The surface that this nanobody covered on CutA, a divalent-cation tolerance protein from the Bacteroidota/Chlorobiota group, spanned helices, loops and strands, with acidic side chains scattered among aromatic and aliphatic ones. All structures here, and the effect of every sequence change, were computed rather than measured.

The target sequence was: MIASSVAIVITSFPDSEVASEVVNTLVAENLAACGTISGPSRSIYRWKGEVVQENEHTIILKTHQQCVTKLVNRLTTLHPYEVPEVLVFPAQSAAEGYESWVTSQCSRQFPTDPGSD

The starting nanobody sequence was: QVQLVQSGGGLVQAGGSLRLSCAASVRVDKIYAMGWYRQAPGKQRELVADIRYLGRINYADSGKGRFTISRDNAKNTVYLQMNRLKPEDTAVYYCHALRYLPGREEAWGQGTQVTVSS

Here is the predicted structure of the unmutated complex.
Amino acid sequence: MIASSVAIVITSFPDSEVASEVVNTLVAENLAACGTISGPSRSIYRWKGEVVQENEHTIILKTHQQCVTKLVNRLTTLHPYEVPEVLVFPAQSAAEGYESWVTSQCSRQFPTDPGSD
Amino acid sequence: QVQLVQSGGGLVQAGGSLRLSCAASVRVDKIYAMGWYRQAPGKQRELVADIRYLGRINYADSGKGRFTISRDNAKNTVYLQMNRLKPEDTAVYYCHALRYLPGREEAWGQGTQVTVSS
């Protein structure tokens, strides 16, 4: 068992209240087991030929690998940015109890096609 | 760059109504916040009302209960219905839009005079 079934999704929002609404929706729909909203954070990037600085909020979502596609699609639809940062990382490992908990929170959204073969 | 074109405004008696319109050059359902500010002579520009992403609406206390903001996605237009107008509502009203691409962009309309006579 090299990698966990837990996946981490990182995104950025301009406003903590909108972020809270979106994270609440994703958790309520069982697309994420939890989401952490951090910030405000300073983002530094190039925009229209200039290096700019903006305050943003970093969101870290934890979900099951089998839910990643549905989660990313739903998050992109709900996201206030036209071109949002949405990055997916596999967890290298997870504590056994935490991995089981994430699975239980997301299992309703697992694909129903058994794919037995 | 977003361009905002305002219409409406003018002179009205106290107790009357006006509707302000603001048309955007981009889809208004892709704008993070769009709404209205006003500036009376000798005062700072202040928020009147806006519609935030996911449809959240905010009203400043000065117009709460009398003003209604709405959005028509098909026409890319935001409206401010102002009822029971008071002389204190006399100001230049500015449409404002805030969007995120990844970069932050703001745009202002040209301004519309609203004058409420007693």
């Amino acid at each position: 068992m090299i990698a966990s079934s837990v996946a981490i999704v990182i995104t950025s929002f301009p406003d903590s209240e909108v972020a809270s609404e979106v994270v609440n929706t994703l958790v309520a729909e069982n697309l994420a087991a939890c989401g952490t909203i951090s910030g405000p954070s300073r983002s530094i990037y190039r925009w229209k030929g200039e290096v700019v600085q903006e305050n943003e909020h970093t969101i870290i979502l934890k979900t099951h690998q089998q839910c990643v596609t549905k989660l990313v699609n739903r998050l992109t639809t709900l996201h206030p940015y036209e071109v949002p940062e949405v990055l997916v990382f596999p967890a290298q490992s997870a504590a056994e109890g935490y991995e089981s908990w994430v699975t239980s929170q997301c299992s309703r959204q697992f694909p129903t096609d058994p794919g037995s073969d | 760059q977003v361009q905002l074109v305002q219409s409406g405004g003018g002179l009205v008696q106290a107790g009357g109504s006006l509707r302000l319109s603001c048309a955007a050059s981009v889809r208004v359902d892709k704008i993070y916040a769009m709404g209205w500010y006003r500036q009376a002579p000798g005062k700072q520009r202040e928020l009147v009302a806006d519609i935030r992403y996911l449809g959240r609406i905010n009203y400043a206390d000065s117009g709460k209960g009398r003003f209604t903001i709405s959005r028509d996605n098909a026409k890319n237009t935001v409206y401010l219905q102002m009822n029971r107008l008071k002389p204190e509502d006399t100001a230049v009203y500015y449409c404002h839009a805030l969007r995120y691409l990844p970069g932050r962009e703001e745009a202002w309309g040209q301004g519309t005079q609203v004058t409420v006579s007693s």

Residues are numbered sequentially along each chain, not by an antibody scheme. At the outset, Y32 in the binder's CDR1 lay against target P14, V18 and P80. In CDR2, Y53 met target L78 through P80, and R56 paired with target E17 and E21. CDR3 ran along target Y81 through V83 and reached W47, K48 and E54. Each variant was compared with the parent sequence, meaning the best design up to that point.

As far as predicted binding went, P102→R was beneficial. The CDR3 proline had rested on target W47, whereas the arginine lay against target Y45 and formed a salt bridge with E56. Binder L101 also gained a backbone hydrogen bond to target E82. A long, positively charged side chain plausibly suited a strand surface that placed aromatic rings beside an acid. R102 entered the parent sequence.

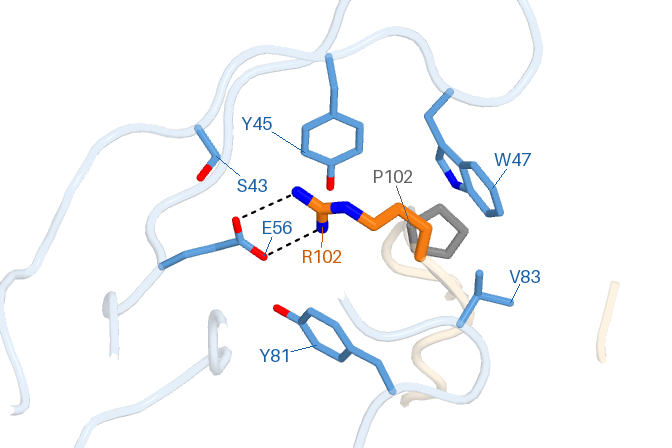
P102→R is shown near target Y45, W47 and E56, with the old side chain gray, the new one orange and target residues blue. The close-ups each come from a single predicted structure, whose polar contacts are dashed; the text counts only contacts that most of the models share.

The pair L101→D + R102→I lowered the predicted affinity. Binder L101 had packed against target W47 and E82 and made backbone hydrogen bonds with E82 and V83, but aspartate kept only the W47 contact. Isoleucine touched target W47 and V83 while giving up Y45 and the salt bridge to E56. Either loss could have mattered, and the parent stood.

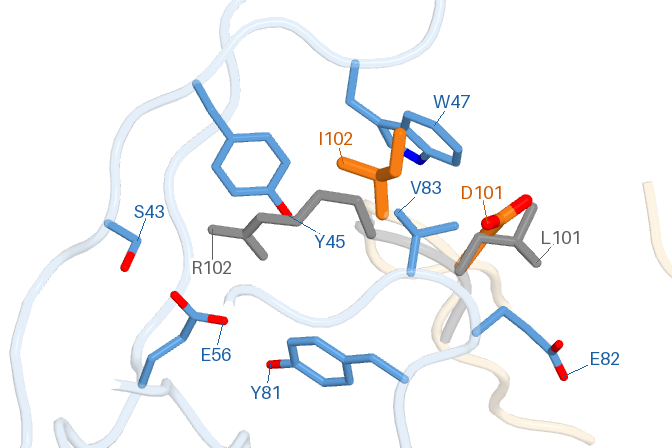
L101→D + R102→I is shown near target Y45, W47, E56, E82 and V83.

The modelled grip of the Y53→R + R102→L variant loosened sharply. No reliable bound arrangement emerged, so only the parent's contacts offered clues. Binder Y53 had covered target V18, L78, H79 and P80 and hydrogen-bonded to the backbone there. Arginine may have fitted that largely nonpolar patch poorly, while leucine at 102 could not pair with target E56. Both mutations were dropped.

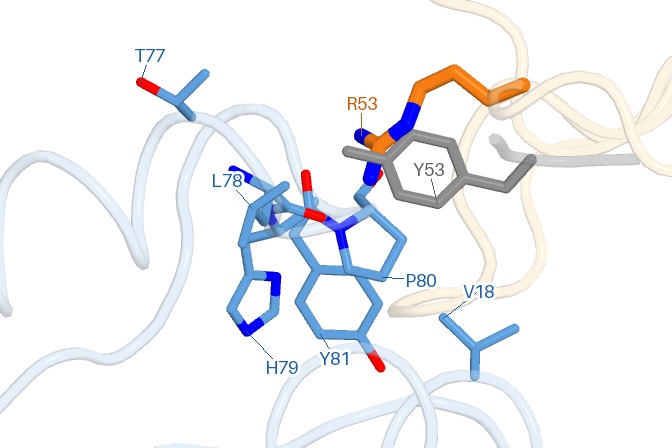
Y53→R is shown near target V18, L78, H79 and P80, with the variant laid onto the parent's pose.

Computed binding after L101→N was weaker, and the mutation was not kept. Asparagine is close to leucine in size but polar, so it was probably a poorer partner for the indole ring of target W47. Its own contacts remained uncertain because the variant had no well-defined placement.

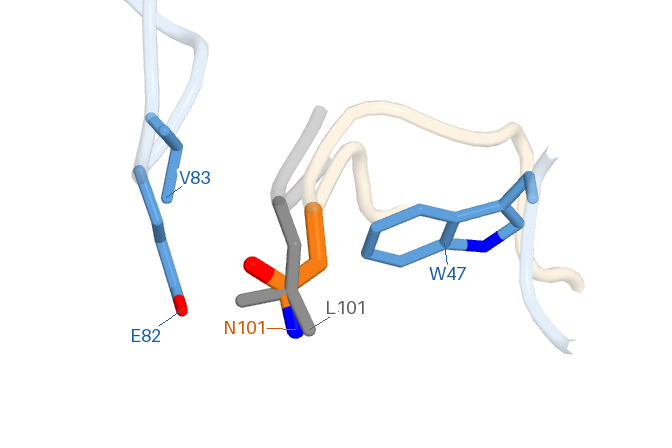
L101→N is shown near target W47, E82 and V83.

The D29→F + E105→I variant was predicted to bind less strongly than the parent sequence. Binder D29, in CDR1, had made no consistent contact, while E105, in CDR3, had formed a salt bridge with target K48. Removing that charge pair was the more obvious cost, but with the complex uncertain, an effect of phenylalanine on CDR1 could not be excluded. Neither change was retained.

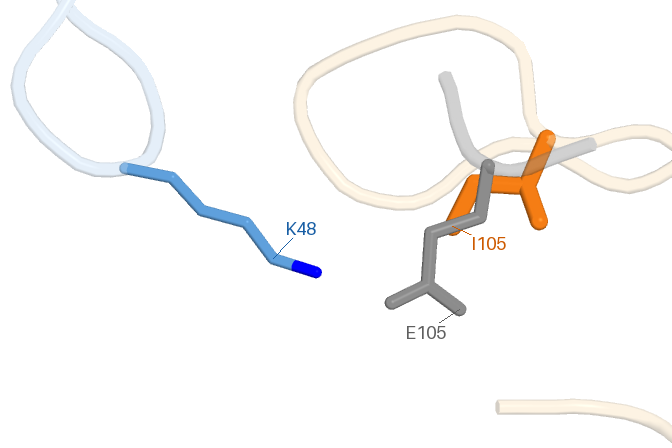
E105→I is shown near target K48.

For predicted binding, Y32→Q + Y100→A was highly detrimental. The two binder tyrosines had shared target P14, with Y32 also covering V18 and P80 and hydrogen-bonding to D15, and Y100 lying against Y81. Aromatic rings pack well on prolines, and removing both probably stripped away much of that support. The variant could not be placed reliably and was discarded.

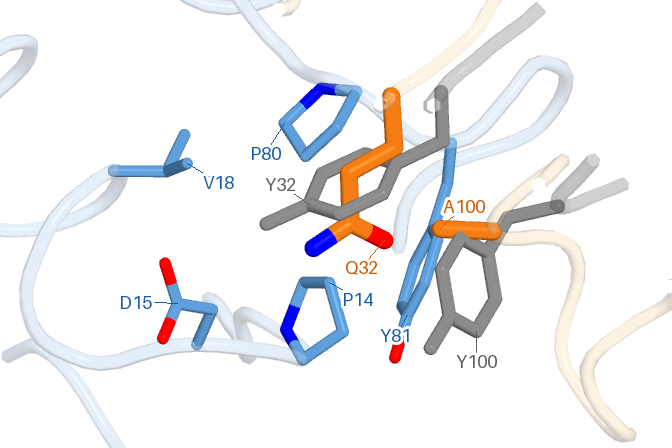
Y32→Q + Y100→A is shown near target P14, D15, V18, P80 and Y81.

Introducing Y32→F + G103→A reduced the expected affinity. Phenylalanine preserved the packing on target P14, V18 and P80 but lacked the hydroxyl needed to hydrogen-bond with D15. In CDR3, glycine had only grazed target Y45 and W47, whereas alanine packed against both. The lost hydrogen bond or a less flexible loop may have outweighed the added contact. The parent was unchanged.

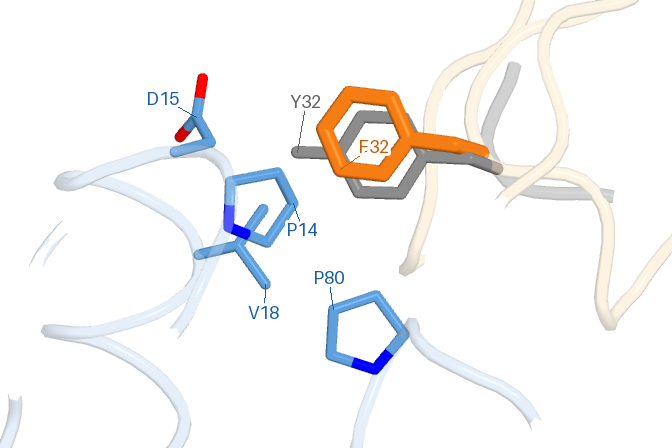
Y32→F is shown near target P14, D15, V18 and P80.

With R102→H + G103→M, the modelled hold on the target slackened greatly. Histidine is shorter than arginine and mostly uncharged at neutral pH, making it an unlikely substitute in the salt bridge to target E56. Methionine added bulk close to target Y45 and W47. No trustworthy pose was available to separate these explanations, and the pair was set aside.

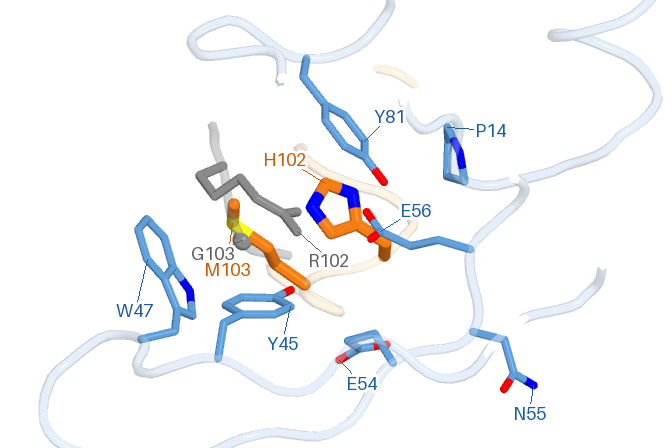
R102→H + G103→M is shown near target Y45, W47, E54 and E56, with the variant laid onto the parent's pose.

Predicted binding after R56→F + Y100→R was stronger. In CDR2, phenylalanine exchanged a salt bridge with target E21 for packing along the helix at E17, V18 and E21, while binder R52 picked up salt bridges to target D15 and E17. In CDR3, R100 left target P14 but kept the Y81 packing and the backbone bond to E82, adding a hydrogen bond to Y81 and a salt bridge to target E54. Binder Y32 lost touch with target V18. The pair appeared to match ring and charge better to the surface, though neither mutation could be credited alone. Both joined the parent sequence.

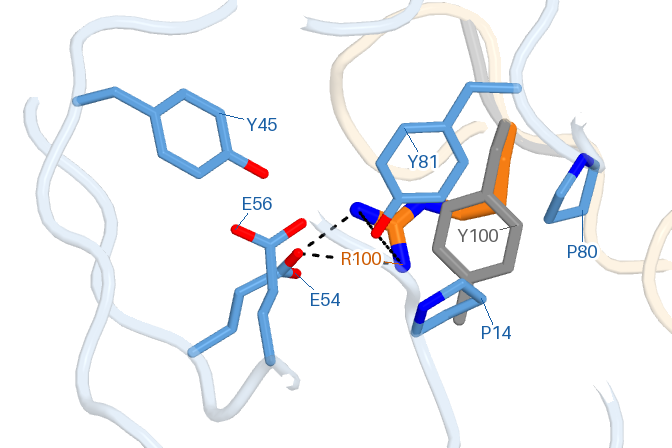
Y100→R is shown near target P14, E54, E56 and Y81.

The Y53→Q + R100→Y variant was computed to bind less tightly than this new parent. Glutamine retained only target P80 from the broad patch that binder Y53 had covered, and lost its hydrogen bonds to the target backbone. Tyrosine at 100 recovered target P14 but surrendered the salt bridge to E54 and the hydrogen bond to Y81. Both sites lost polar contacts, which may explain the result, and the parent remained.

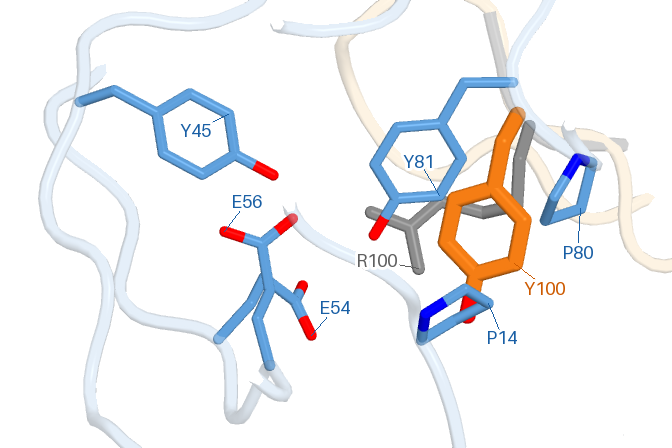
R100→Y is shown near target P14, E54, E56 and Y81.

In terms of modelled binding, R99→H + G103→F was unfavorable. Histidine lost the salt bridge from binder R99 to target E82, although binder K30 took up that acid. Phenylalanine packed widely on target Y45, W47, V52 and E54, but binder R100 shifted from E54 and Y81 to the backbone of target H79 and P80. The new ring may have gained its contacts by displacing a useful neighbor. The variant was not kept.

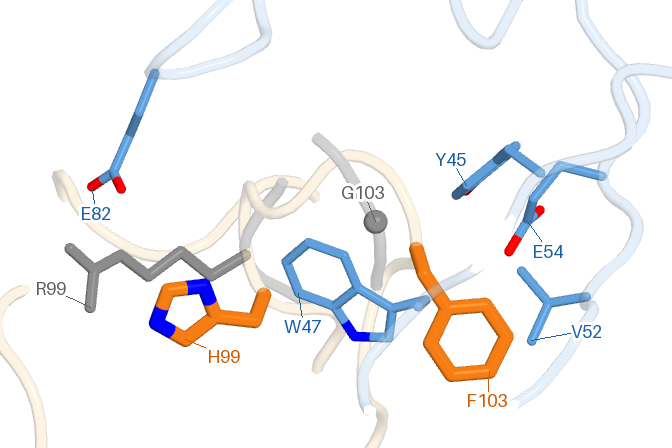
R99→H + G103→F is shown near target Y45, W47, V52, E54 and E82.

Combining L54→Y + G103→E cut the predicted affinity severely. Binder L54, in CDR2, had touched target E21, and tyrosine put a larger group beside that helix. Glutamate at 103 brought a negative charge near a surface already carrying target E54 and E56, where repulsion was plausible. Without a dependable pose, this variant could not apportion the damage, and it was discarded.

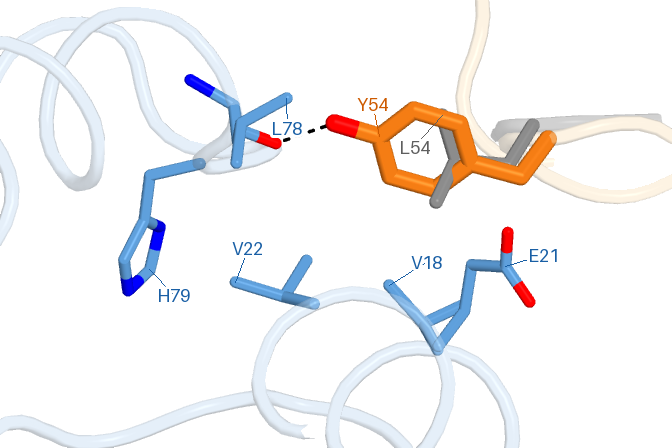
L54→Y is shown near target V18, E21, V22 and L78.

The computed grip of the L101→D variant loosened markedly. Aspartate still hydrogen-bonded to the backbone of target E82 and V83, but it lost W47 and sat close to the like charge of E82. Binder R99 and R100 lost their salt bridges to target E82 and E54, respectively, and new contacts from binder R102 and R104 evidently did not compensate. Together with the asparagine result, this suggested that position 101 needed a hydrophobic side chain. Leucine stayed.

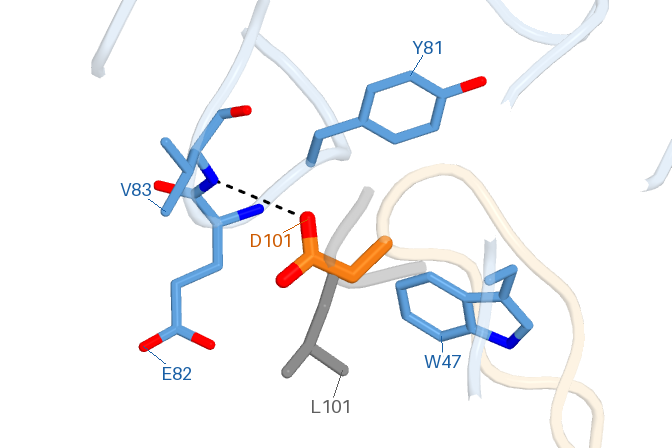
L101→D is shown near target W47, Y81, E82 and V83.

Binding after R52→N + Y53→F was predicted to be weaker. Asparagine merely brushed target V18, abandoning the salt bridges from binder R52 to target D15 and E17. Phenylalanine still covered target L78 through P80 but lost V18 and the hydrogen bonds to the backbone. Binder Y32, L54 and F56 each lost a contact too, suggesting a wider loosening along the helix. The parent was retained.

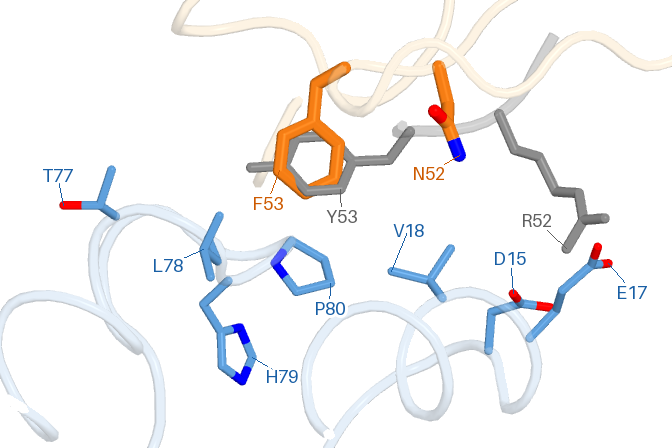
R52→N + Y53→F is shown near target D15, E17, V18, L78 and P80.

The Y53→T + L54→Y variant was expected to bind more strongly than the parent sequence. Threonine made only glancing contact with target V18 and P80. The new tyrosine, however, extended beyond leucine's contact with target E21 to cover V18 and V22 and hydrogen-bond to the backbone of L78. In effect, a tyrosine's role had moved one position along CDR2, perhaps with threonine making room. The earlier decline with L54→Y could therefore have reflected G103→E or crowding by Y53. Both mutations were carried forward.

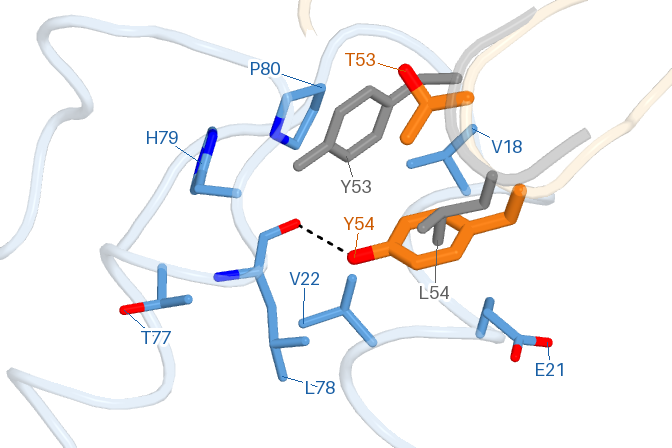
Y53→T + L54→Y is shown near target V18, E21, V22, L78 and P80.

As far as computed binding went, R102→N + G103→L was very damaging. In the parent, binder R102 now lay on target Y45 and W47 and paired with both E54 and E56. Asparagine had neither the reach nor the charge to do the same, and leucine may have crowded the loop. The variant found no convincing position on the target and was dropped.

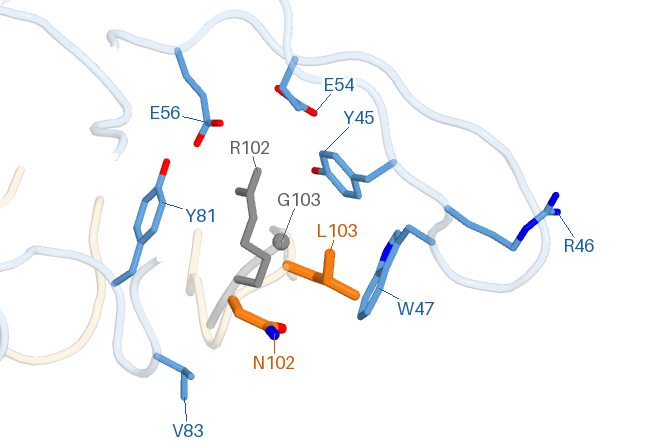
R102→N + G103→L is shown near target Y45, W47, E54 and E56.

The mutation R102→F greatly lowered the predicted affinity. Phenylalanine could in principle have packed against target Y45 and W47, but it could not form salt bridges with E54 and E56. Although the bound arrangement was unresolved, this single change suggested that arginine's charge and reach mattered more than an aromatic surface. R102 was retained.

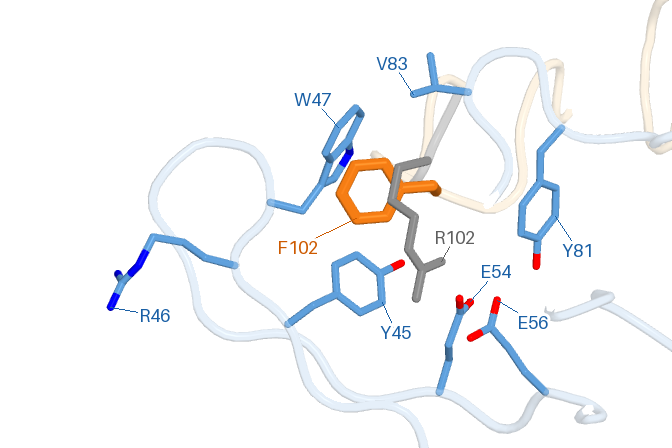
R102→F is shown near target Y45, W47, E54 and E56, with the variant laid onto the parent's pose.

The best design overall carried Y53→T + L54→Y + R56→F + Y100→R + P102→R. It had a confidently modelled interface and was predicted to bind far better than the starting nanobody.

Its sequence was: QVQLVQSGGGLVQAGGSLRLSCAASVRVDKIYAMGWYRQAPGKQRELVADIRTYGFINYADSGKGRFTISRDNAKNTVYLQMNRLKPEDTAVYYCHALRRLRGREEAWGQGTQVTVSS

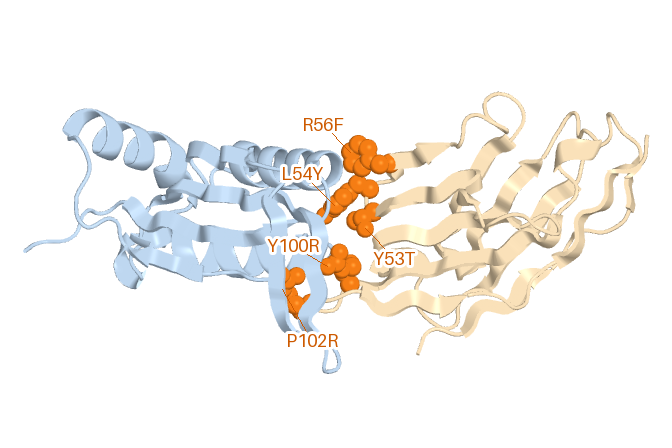
The whole final complex is shown with the target pale blue, the binder pale orange and the side chains that differ from the start as orange spheres.

The predictions favored a binder that met this target's acids with arginines and its nonpolar patches with rings or leucine. In CDR3, that meant R100 and R102 facing target E54 and E56, R99 paired with target E82, and E105 with target K48. Hydrophobic L101 rested on target W47, while the loop's backbone bonded to E82 and V83. On the helical side, the favored arrangement placed binder Y32 and R52 around target D15, F56 along the helix, and Y54 over target V18 and V22, beside a small residue at binder position 53.

The clearest things to avoid were a polar or acidic residue at binder position 101 and the loss of arginine at 102, both supported by single mutations. Replacing G103 or Y32 also accompanied weaker predicted binding every time, though always alongside another change. Added packing alone was an unreliable guide, and the predictions tended to favor it where the surrounding network of salt bridges and hydrogen bonds was maintained.